The starting design is an antibody Fv against a bacterial HTH arsR-type domain-containing protein. All structures and binding effects described here come from computation, not measurement.

Target: MSMQPGDETESTPHRHPPRSASGQPPASAMERTAQLFRALGDTPRLRLLHLLLEGEWCVSELVATTGEKFSTMSQRLRILRSEGLVNRRRDGNHIFYSLQDQHVADLIRTAVAHAMELESVDVPIDPNTDAD

Starting design: VH: QVQLQQSDAELVKPGASVKISCKASGYTSTSYLMHWVKQKPEQGLEWIGYILMSSGLTKYNEKFKGKATLTADKSSSTAYMQLNSLTSEDSAVYFCKMDPFDYWGQGTTLTVSS VL: DIVMTQSQKFMSTSLGNRVSVTCKASQNVEKYLAWFQQKPGQSPKTLIYSADLRASGVPDRFTGSGSGTDFTLTINNVQSEDLAEYFCQQYDDPPETFGGGTKLEIK

Modelled complex:
């Protein structure tokens, strides 16, 4: 009756299903997903996507709210659109932006929520947590 | 159909204040900016600033800080511009303009005369 | 502040002609430029935004072109109702600024 570390005996052959490869996404989908995360790796773009969780915005509202130049905001939105993260709609004299779909909205919410959890864990114990 | 209706022309004395209104009708959202523009006779247009109707956030041309104060009543879809310490240099037509969309108010003529 | 210059204060033309109104910005505003039409005693009307996009309801004989610092409003097939003053405006970097205007007259 002694328990030994790492001792999984073969006294009876155990059968378990092999890991399935049938559910693997195509290589191209993984590459597109990696590109998506690279596009999200920018604080100004993330802040903009977070604003868009509130719904559809025109560029003028985004400029007013962020205090940035119109050209800076428009360039950032163009990048997000080329990456498939936002939709664009023209109405009269102005262009409106919204998140591409619910999947993008969920991605942004989940990423921010997780990041906020990490801040909670980092706070309680060591005043010397200001790492580089 | 969206329409911007401004308050009537004003004739006032130097040193007074006035408050010009701009009411939007035919549009129920508050997700727009209201801009204010000054035009003196025989002169071009001068941007005063804007107010975001949904939040009340303002941006001013530095030339008009202290002269103009922009406010909004989003429940009535009305933007206001108050002009203080009036002089003859403030005599002009003042327009409101909705952003986005292509709508201008009819203009409010202010005459400052002793 | 970004200075917007319309060097032509007056232009004369005949019905059916093509005219071009020019506007120069003192610094790069990319394509964040609008054109307005104003008839005597009336409010301005937006013709063009983003340098080359027609506003809703504007006839296709009005076209905008340019980017950066040099911009042009072209009116093809001038009509009698085009008798007006035309202003450019940059909206890239506040304060938003207007050109001095160009009055179009018809001979």
């Amino acid at each position: 009756m002694s328990m030994q570390p790492g001792d999984e005996t073969e006294s009876t052959p155990h059968r378990h299903p092999p890991r399935s490869a049938s559910g693997q996404p195509p290589a191209s989908a993984m590459e597109r997903t990696a590109q998506l995360f690279r596009a999200l790796g920018d604080t100004p773009r993330l802040r903009l996507l977070h604003l868009l969780l509130e719904g559809e915005w025109c560029v003028s509202e985004l400029v007013a709210t962020t205090g940035e130049k119109f050209s800076t905001m428009s360039q950032r939105l163009r990048i997000l659109r080329s990456e498939g993260l936002v939709n664009r709609r023209r109405d009269g004299n102005h262009i409106f932006y919204s998140l591409q779909d619910q999947h993008v909205a969920d991605l942004i919410r989940t990423a921010v929520a997780h990041a906020m959890e990490l801040e909670s864990v980092d706070v309680p114990i060591d005043p010397n947590t200001d790492a580089d | 159909q969206v329409q911007l209706q401004q308050s009537d022309a004003e004739l006032v004395k130097p040193g007074a204040s006035v408050k010009i209104s701009c009411k939007a009708s035919g549009y129920t959202s508050t997700s727009y900016l209201m801009h204010w523009v000054k035009q003196k006779p025989e002169q071009g247009l001068e941007w005063i600033g804007y107010i975001l109707m949904s939040s009340g956030l303002t941006k001013y041309n530095e030339k008009f800080k202290g002269k103009a104060t922009l406010t909004a009543d989003k429940s009535s879809s009305t933007a206001y511009m108050q002009l203080n310490s009036l002089t003859s240099e403030d005599s002009a037509v003042y327009f409101c303009k909705m952003d986005p969309f292509d709508y201008w108010g009819q203009g409010t003529t202010l005459t400052v005369s002793s | 502040d970004i200075v917007m210059t319309q060097s032509q204060k007056f232009m004369s033309t005949s019905l059916g002609n093509r005219v071009s109104v020019t506007c120069k910005a003192s610094q790069n505003v990319e394509k964040y430029l609008a054109w307005f039409q104003q008839k005597p005693g009336q409010s301005p009307k937006t013709l063009i935004y983003s340098a080359d996009l027609r506003a809703s309801g504007v006839p296709d004989r009005f076209t905008g072109s340019g980017s950066g610092t040099d911009f042009t409003l072209t009116i093809n097939n001038v009509q009698s109702e085009d008798l007006a003053e035309y202003f450019c405006q940059q909206y890239d970097d506040p304060p938003e600024t207007f050109g001095g205007g160009t009055k179009l007259e018809i001979k």

H: and L: mark the binder's heavy and light chains, each numbered sequentially; unprefixed residues are the target's. The heavy chain rests on helical S60 and A64, with CDR-H3 also reaching C58, N93 and strand residues H94 and F96. The light chain covers K69, F70, S71 and S74, while its framework meets R90 and N93.

## Trial 1

Problem: What follows from H:L52N, H:F101Y, H:D102N and L:Y49F? H:L52 grazes E61, H:F101 grazes H94, and H:D102 touches N93. L:Y49 hydrogen-bonds to R90 and the G92 backbone.

Solution: The variant underperforms in silico, so the start remains the reference, the best design so far. No reliable pose emerges, though removing the L:Y49 hydroxyl may contribute.

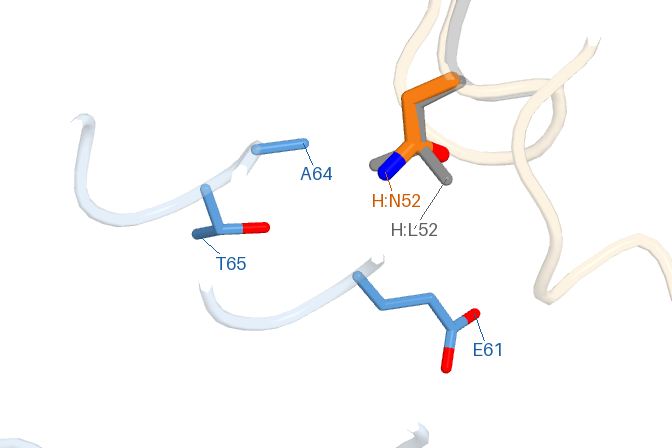
H:L52N overlaid on the earlier pose near E61, A64 and T65, with the old side chain gray, the new orange and target residues blue. The close-ups each come from a single predicted structure, whose polar contacts are dashed; a bond that most other predictions lack is treated as absent in the text.

## Trial 2

Problem: How do H:L57V, L:Y32F and L:L33V fare? H:L57 touches A64. In CDR-L1, L:Y32 lies against F70, S71 and S74, hydrogen-bonding to the last, while L:L33 has no steady contact.

Solution: A predicted gain makes this the reference. L:F32 keeps the packing without the hydrogen bond, suggesting the ring suffices. H:V57 only grazes A64, and L:V33 stays uninvolved.

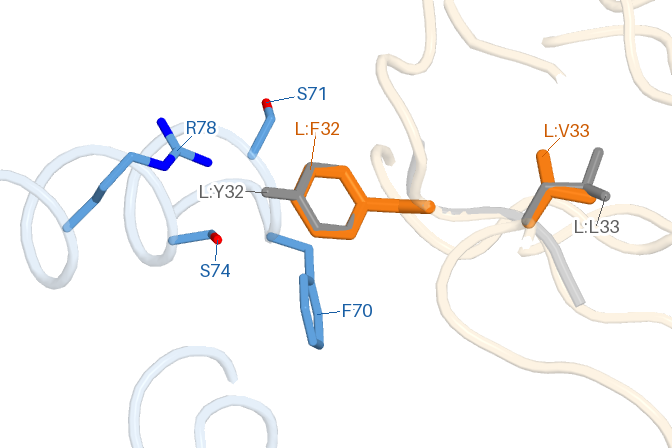
L:Y32F and L:L33V with F70, S71, S74 and R78.

## Trial 3

Problem: What about H:S29R, H:D99E and L:A55L? H:S29 lacks a steady contact, H:D99 hydrogen-bonds to S60, and L:A55 brushes N93.

Solution: The swaps are predicted to destabilize the complex and are dropped. H:E99 keeps its bond and L:L55 still brushes N93. H:R29 reaches F96 but approaches positive R89. That repulsion may hurt, as may lost contacts elsewhere, including H:S31's bond to E61.

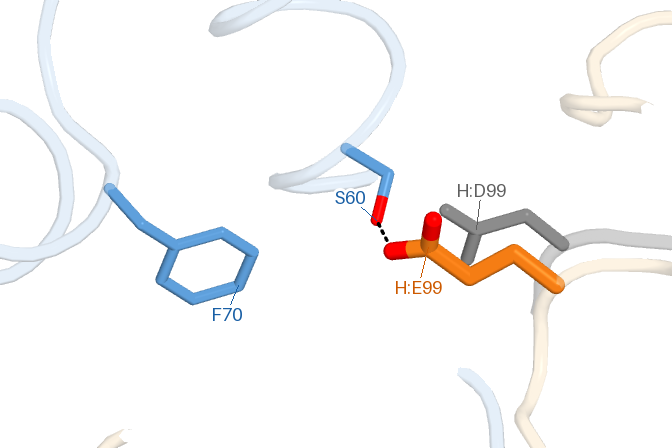
H:D99E with S60 and F70.

## Trial 4

Problem: What happens when H:S29R accompanies L:E30D and L:L53E? Of the old residues, only L:E30 has a steady contact, with S71.

Solution: This design outperforms in silico and becomes the reference. H:R29, still against F96 and near R89, now forms a salt bridge with D91. L:E53 pairs with R90, and L:D30 retains S71. The complementary charges probably help.

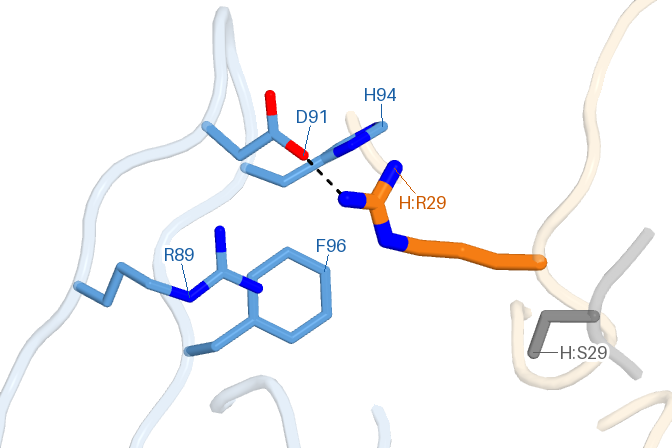
H:S29R with R89, D91, H94 and F96.

## Trial 5

Problem: What do H:L33V, H:D99E, H:F101Y and L:P94T do together? H:L33 touches S60 and E61, H:D99 bonds to S60, and the others lack steady contacts.

Solution: They are predicted to stabilize the complex and are carried forward. H:V33 meets S60 and A64, the longer H:E99 both bonds to and rests against S60, and H:Y101 reaches H94. L:T94 stays uninvolved, while H:Y50 gains a bond to the A64 backbone. A closer heavy-chain fit seems likely, though no swap is isolated.

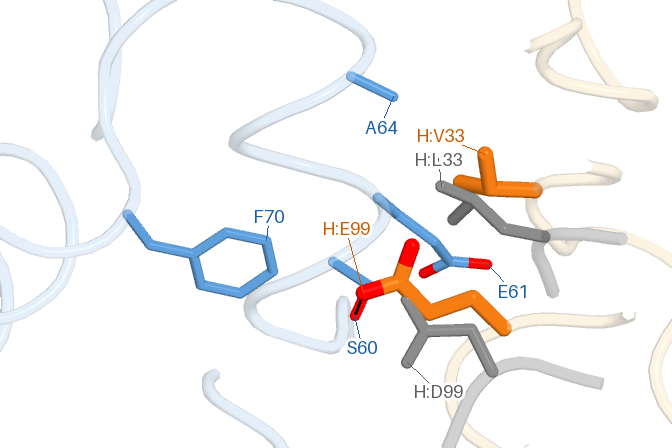
H:L33V and H:D99E with S60, E61, A64 and F70.

## Trial 6

Problem: How do H:R29K and H:Y101T compare? In the reference, H:R29 pairs with E56 and touches F96 near R89, while H:Y101 rests on H94.

Solution: The prediction is about level, and the reference stands. H:K29 keeps F96 and pairs with D91. H:T101 only skims H94, but H:Y27 now engages it, perhaps compensating.

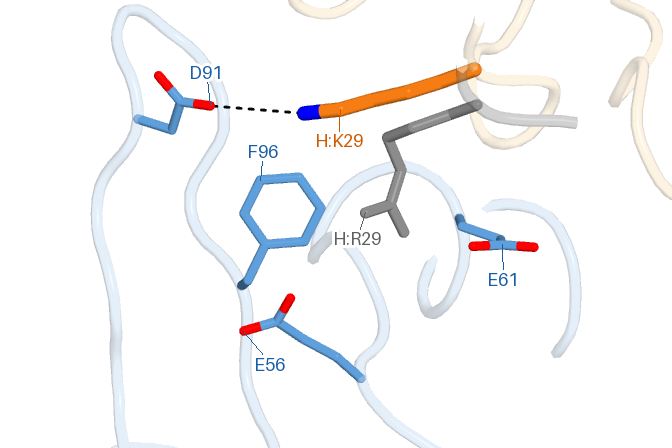
H:R29K with E56, E61, D91 and F96.

## Trial 7

Problem: What comes of L:S56G, L:Y91L and L:D92Q? L:S56 brushes N93. In CDR-L3, L:Y91 lies against F70, while L:D92 touches K69 and hydrogen-bonds to S71 and the F70 backbone.

Solution: A large predicted loss rules them out. No dependable pose is found. Aspartate suits the exposed backbone amides at a helix's start, and longer, neutral glutamine may disrupt that arrangement.

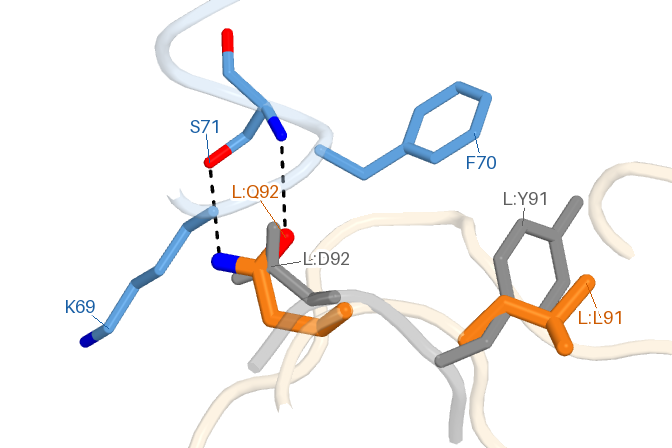
L:D92Q and L:Y91L with K69, F70 and S71.

## Trial 8

Problem: What is the effect of H:V33W with H:E99Q? H:V33 sits against S60 and A64, and H:E99 hydrogen-bonds to S60.

Solution: The pair underperforms badly in silico and is discarded. Its placement is uncertain, but tryptophan may crowd the helix, and losing the acid may add a cost.

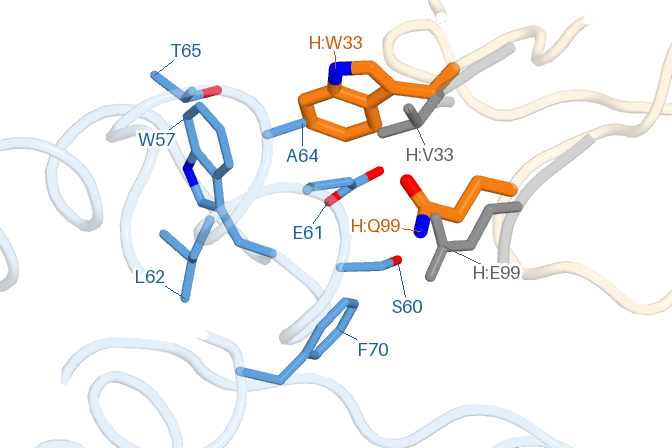
H:V33W and H:E99Q with S60, E61, A64 and nearby target residues.

## Trial 9

Problem: What about H:Y32F and L:E96H? H:Y32, in CDR-H1, grazes E61; L:E96, in CDR-L3, has no steady contact.

Solution: The result is a predicted gain and a new reference. H:F32 still grazes E61, L:H96 finds no steady partner, and H:E99 loses its hydrogen bond to S60. These contacts do not explain the gain.

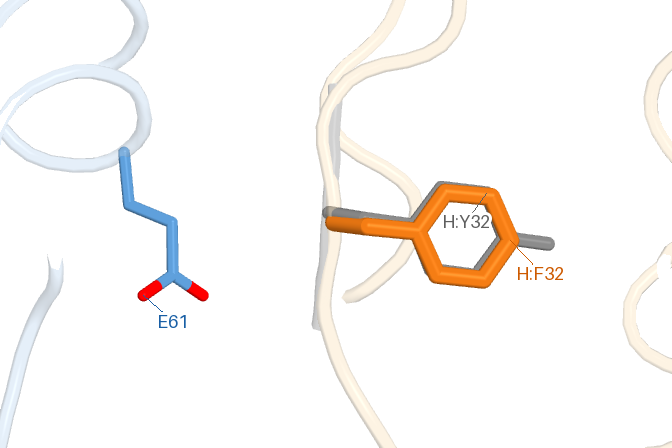
H:Y32F with E61.

## Trial 10

Problem: How do H:M34I, L:K31I and L:A55L fare? L:A55 brushes N93, and the other two lack steady contacts.

Solution: Predicted stability is essentially unchanged, so none is kept. H:V33 slips off S60 and A64, but the swapped residues remain peripheral, which may explain their tolerance.

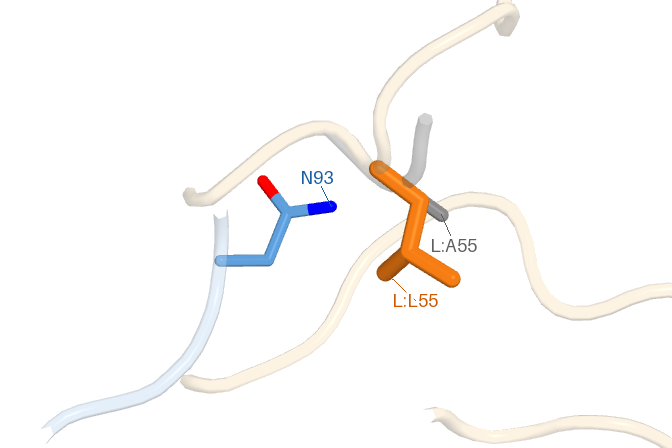
L:A55L with N93.

## Trial 11

Problem: What follows from H:E99Q, L:E53L and L:A55L? H:E99 rests on S60, L:E53 now only grazes R90, and L:A55 brushes N93.

Solution: They are predicted to destabilize the complex greatly and are dropped. Their own contacts persist, but the pose shifts, costing H:V33 and H:Y50 contacts with A64 and L:D92 a bond to F70. Since L:A55L is tolerated in trial 10, removing the acids is the likelier cause.

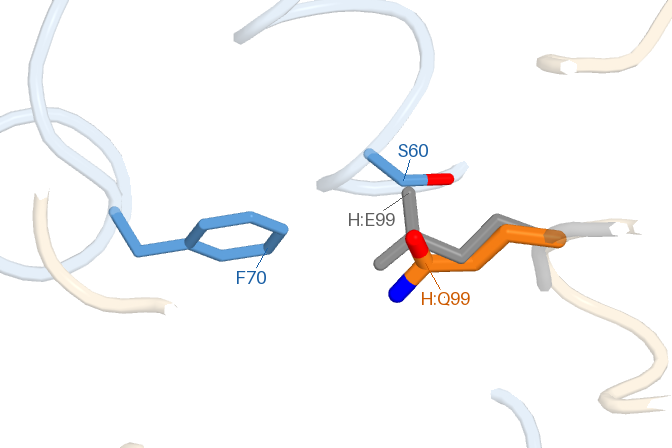
H:E99Q with S60 and F70.

## Trial 12

Problem: What do H:F32K, H:V57R, H:P100F and L:D92Y bring? H:F32 grazes E61, H:V57 grazes A64, H:P100 touches C58 and H94, and L:D92 bonds to F70 and S71.

Solution: The predicted loss is large, and the reference holds. With no trustworthy pose, blame is uncertain; a bulky ring replacing L:D92 may break its hydrogen-bond network.

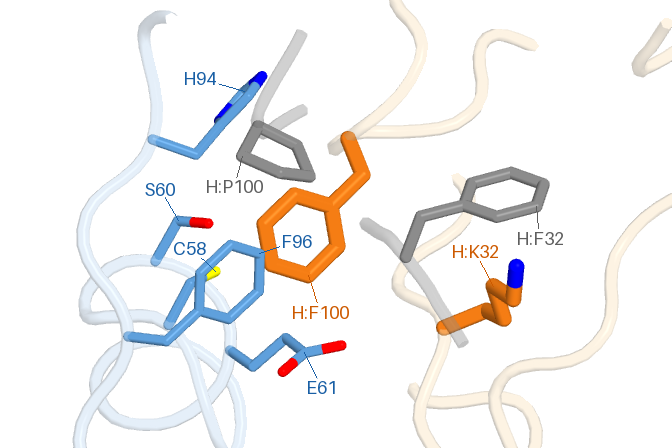
H:P100F and H:F32K with C58, E61, H94 and F96.

## Trial 13

Problem: What happens with H:E99K, L:Y49V and L:D93R? H:E99 touches S60, L:Y49 hydrogen-bonds to N93, and L:D93 lies against K69.

Solution: The variant underperforms sharply in silico and is set aside. It cannot be placed reliably. Arginine may repel K69, valine cannot supply tyrosine's hydrogen bond, and lysine reverses the charge beside S60.

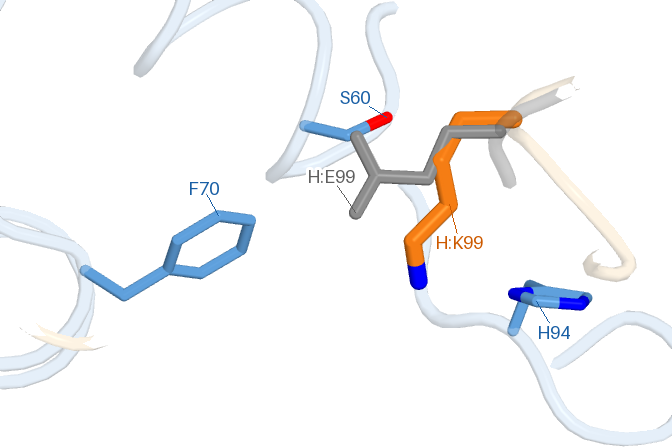
H:E99K overlaid on the earlier pose with S60, F70 and H94.

## Trial 14

Problem: How do H:Y50V, H:D102L and L:D92S compare? H:Y50, in CDR-H2, bonds to the A64 backbone, H:D102 skims H94, and L:D92 engages K69, F70 and S71.

Solution: A large predicted loss leaves the reference in place. The pose is unresolved, but shorter valine and serine may give up holds on both helices.

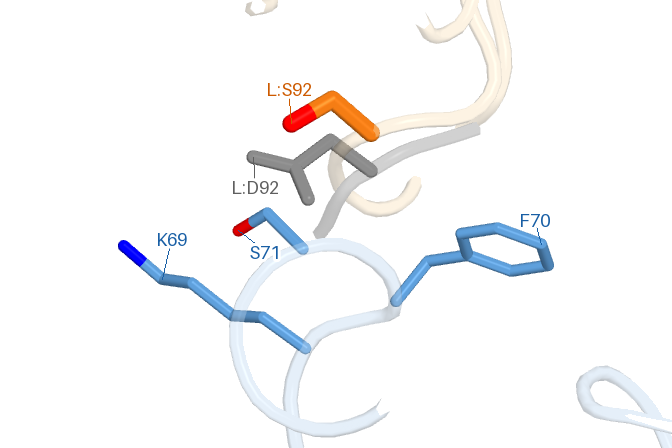
L:D92S with K69, F70 and S71.

## Trial 15

Problem: What comes of H:P100I, H:Y101W and H:D102F in CDR-H3? H:P100 touches C58 and H94, H:Y101 rests on H94, and H:D102 skims it.

Solution: It is roughly a tie in silico, and the reference stays. H:I100 loses steady contact, while H:W101 reaches F70 and N93 and H:F102 meets N93 and H94. The new aromatic packing may offset what is lost.

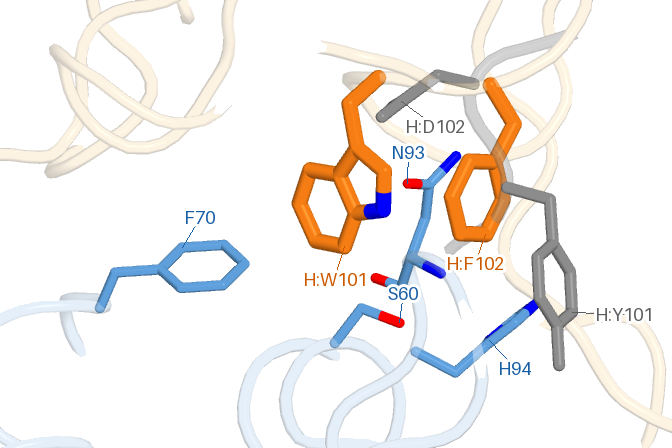
H:Y101W and H:D102F with F70, N93 and H94, the old binder overlaid on the new pose.

## What the predictions favor

The best design comes from trial 9, carries the swaps of trials 2, 4, 5 and 9, and far outperforms the start in silico.

Final design: VH: QVQLQQSDAELVKPGASVKISCKASGYTRTSFVMHWVKQKPEQGLEWIGYILMSSGVTKYNEKFKGKATLTADKSSSTAYMQLNSLTSEDSAVYFCKMEPYDYWGQGTTLTVSS VL: DIVMTQSQKFMSTSLGNRVSVTCKASQNVDKFVAWFQQKPGQSPKTLIYSADERASGVPDRFTGSGSGTDFTLTINNVQSEDLAEYFCQQYDDTPHTFGGGTKLEIK

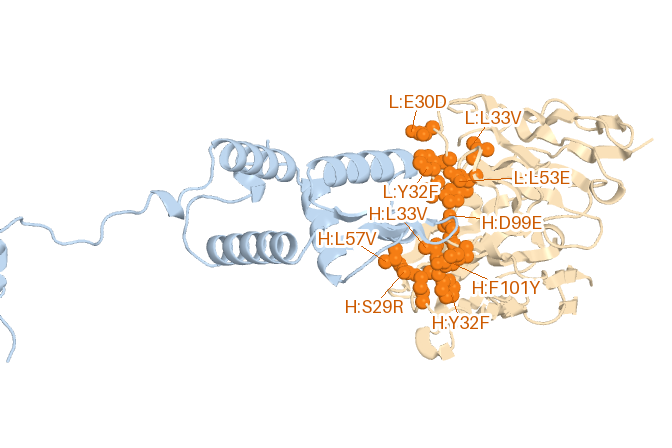
The final complex, target pale blue and binder pale orange, with side chains that differ from the start as orange spheres.

Around K69, F70 and S71, the predictions favor aspartates at L:92 and L:93, with aromatic rings at L:32 and L:91; the ring at L:32 needs no hydroxyl. Along the S60 to A64 helix, they favor compact H:V33, hydrogen-bonding H:Y50 and an acid at H:99. Near N93, H94 and F96, they favor L:Y49, a long positive side chain at H:29, and packing from H:100 to H:102, where several arrangements are tolerated.

They argue against replacing L:D92 or making H:99 neutral or positive, since every such variant shows a large predicted loss. Great bulk at H:33, a positive charge at L:93 and losing tyrosine at L:49 or H:50 also look risky. Because the swaps always come in groups, each of these preferences remains an inference.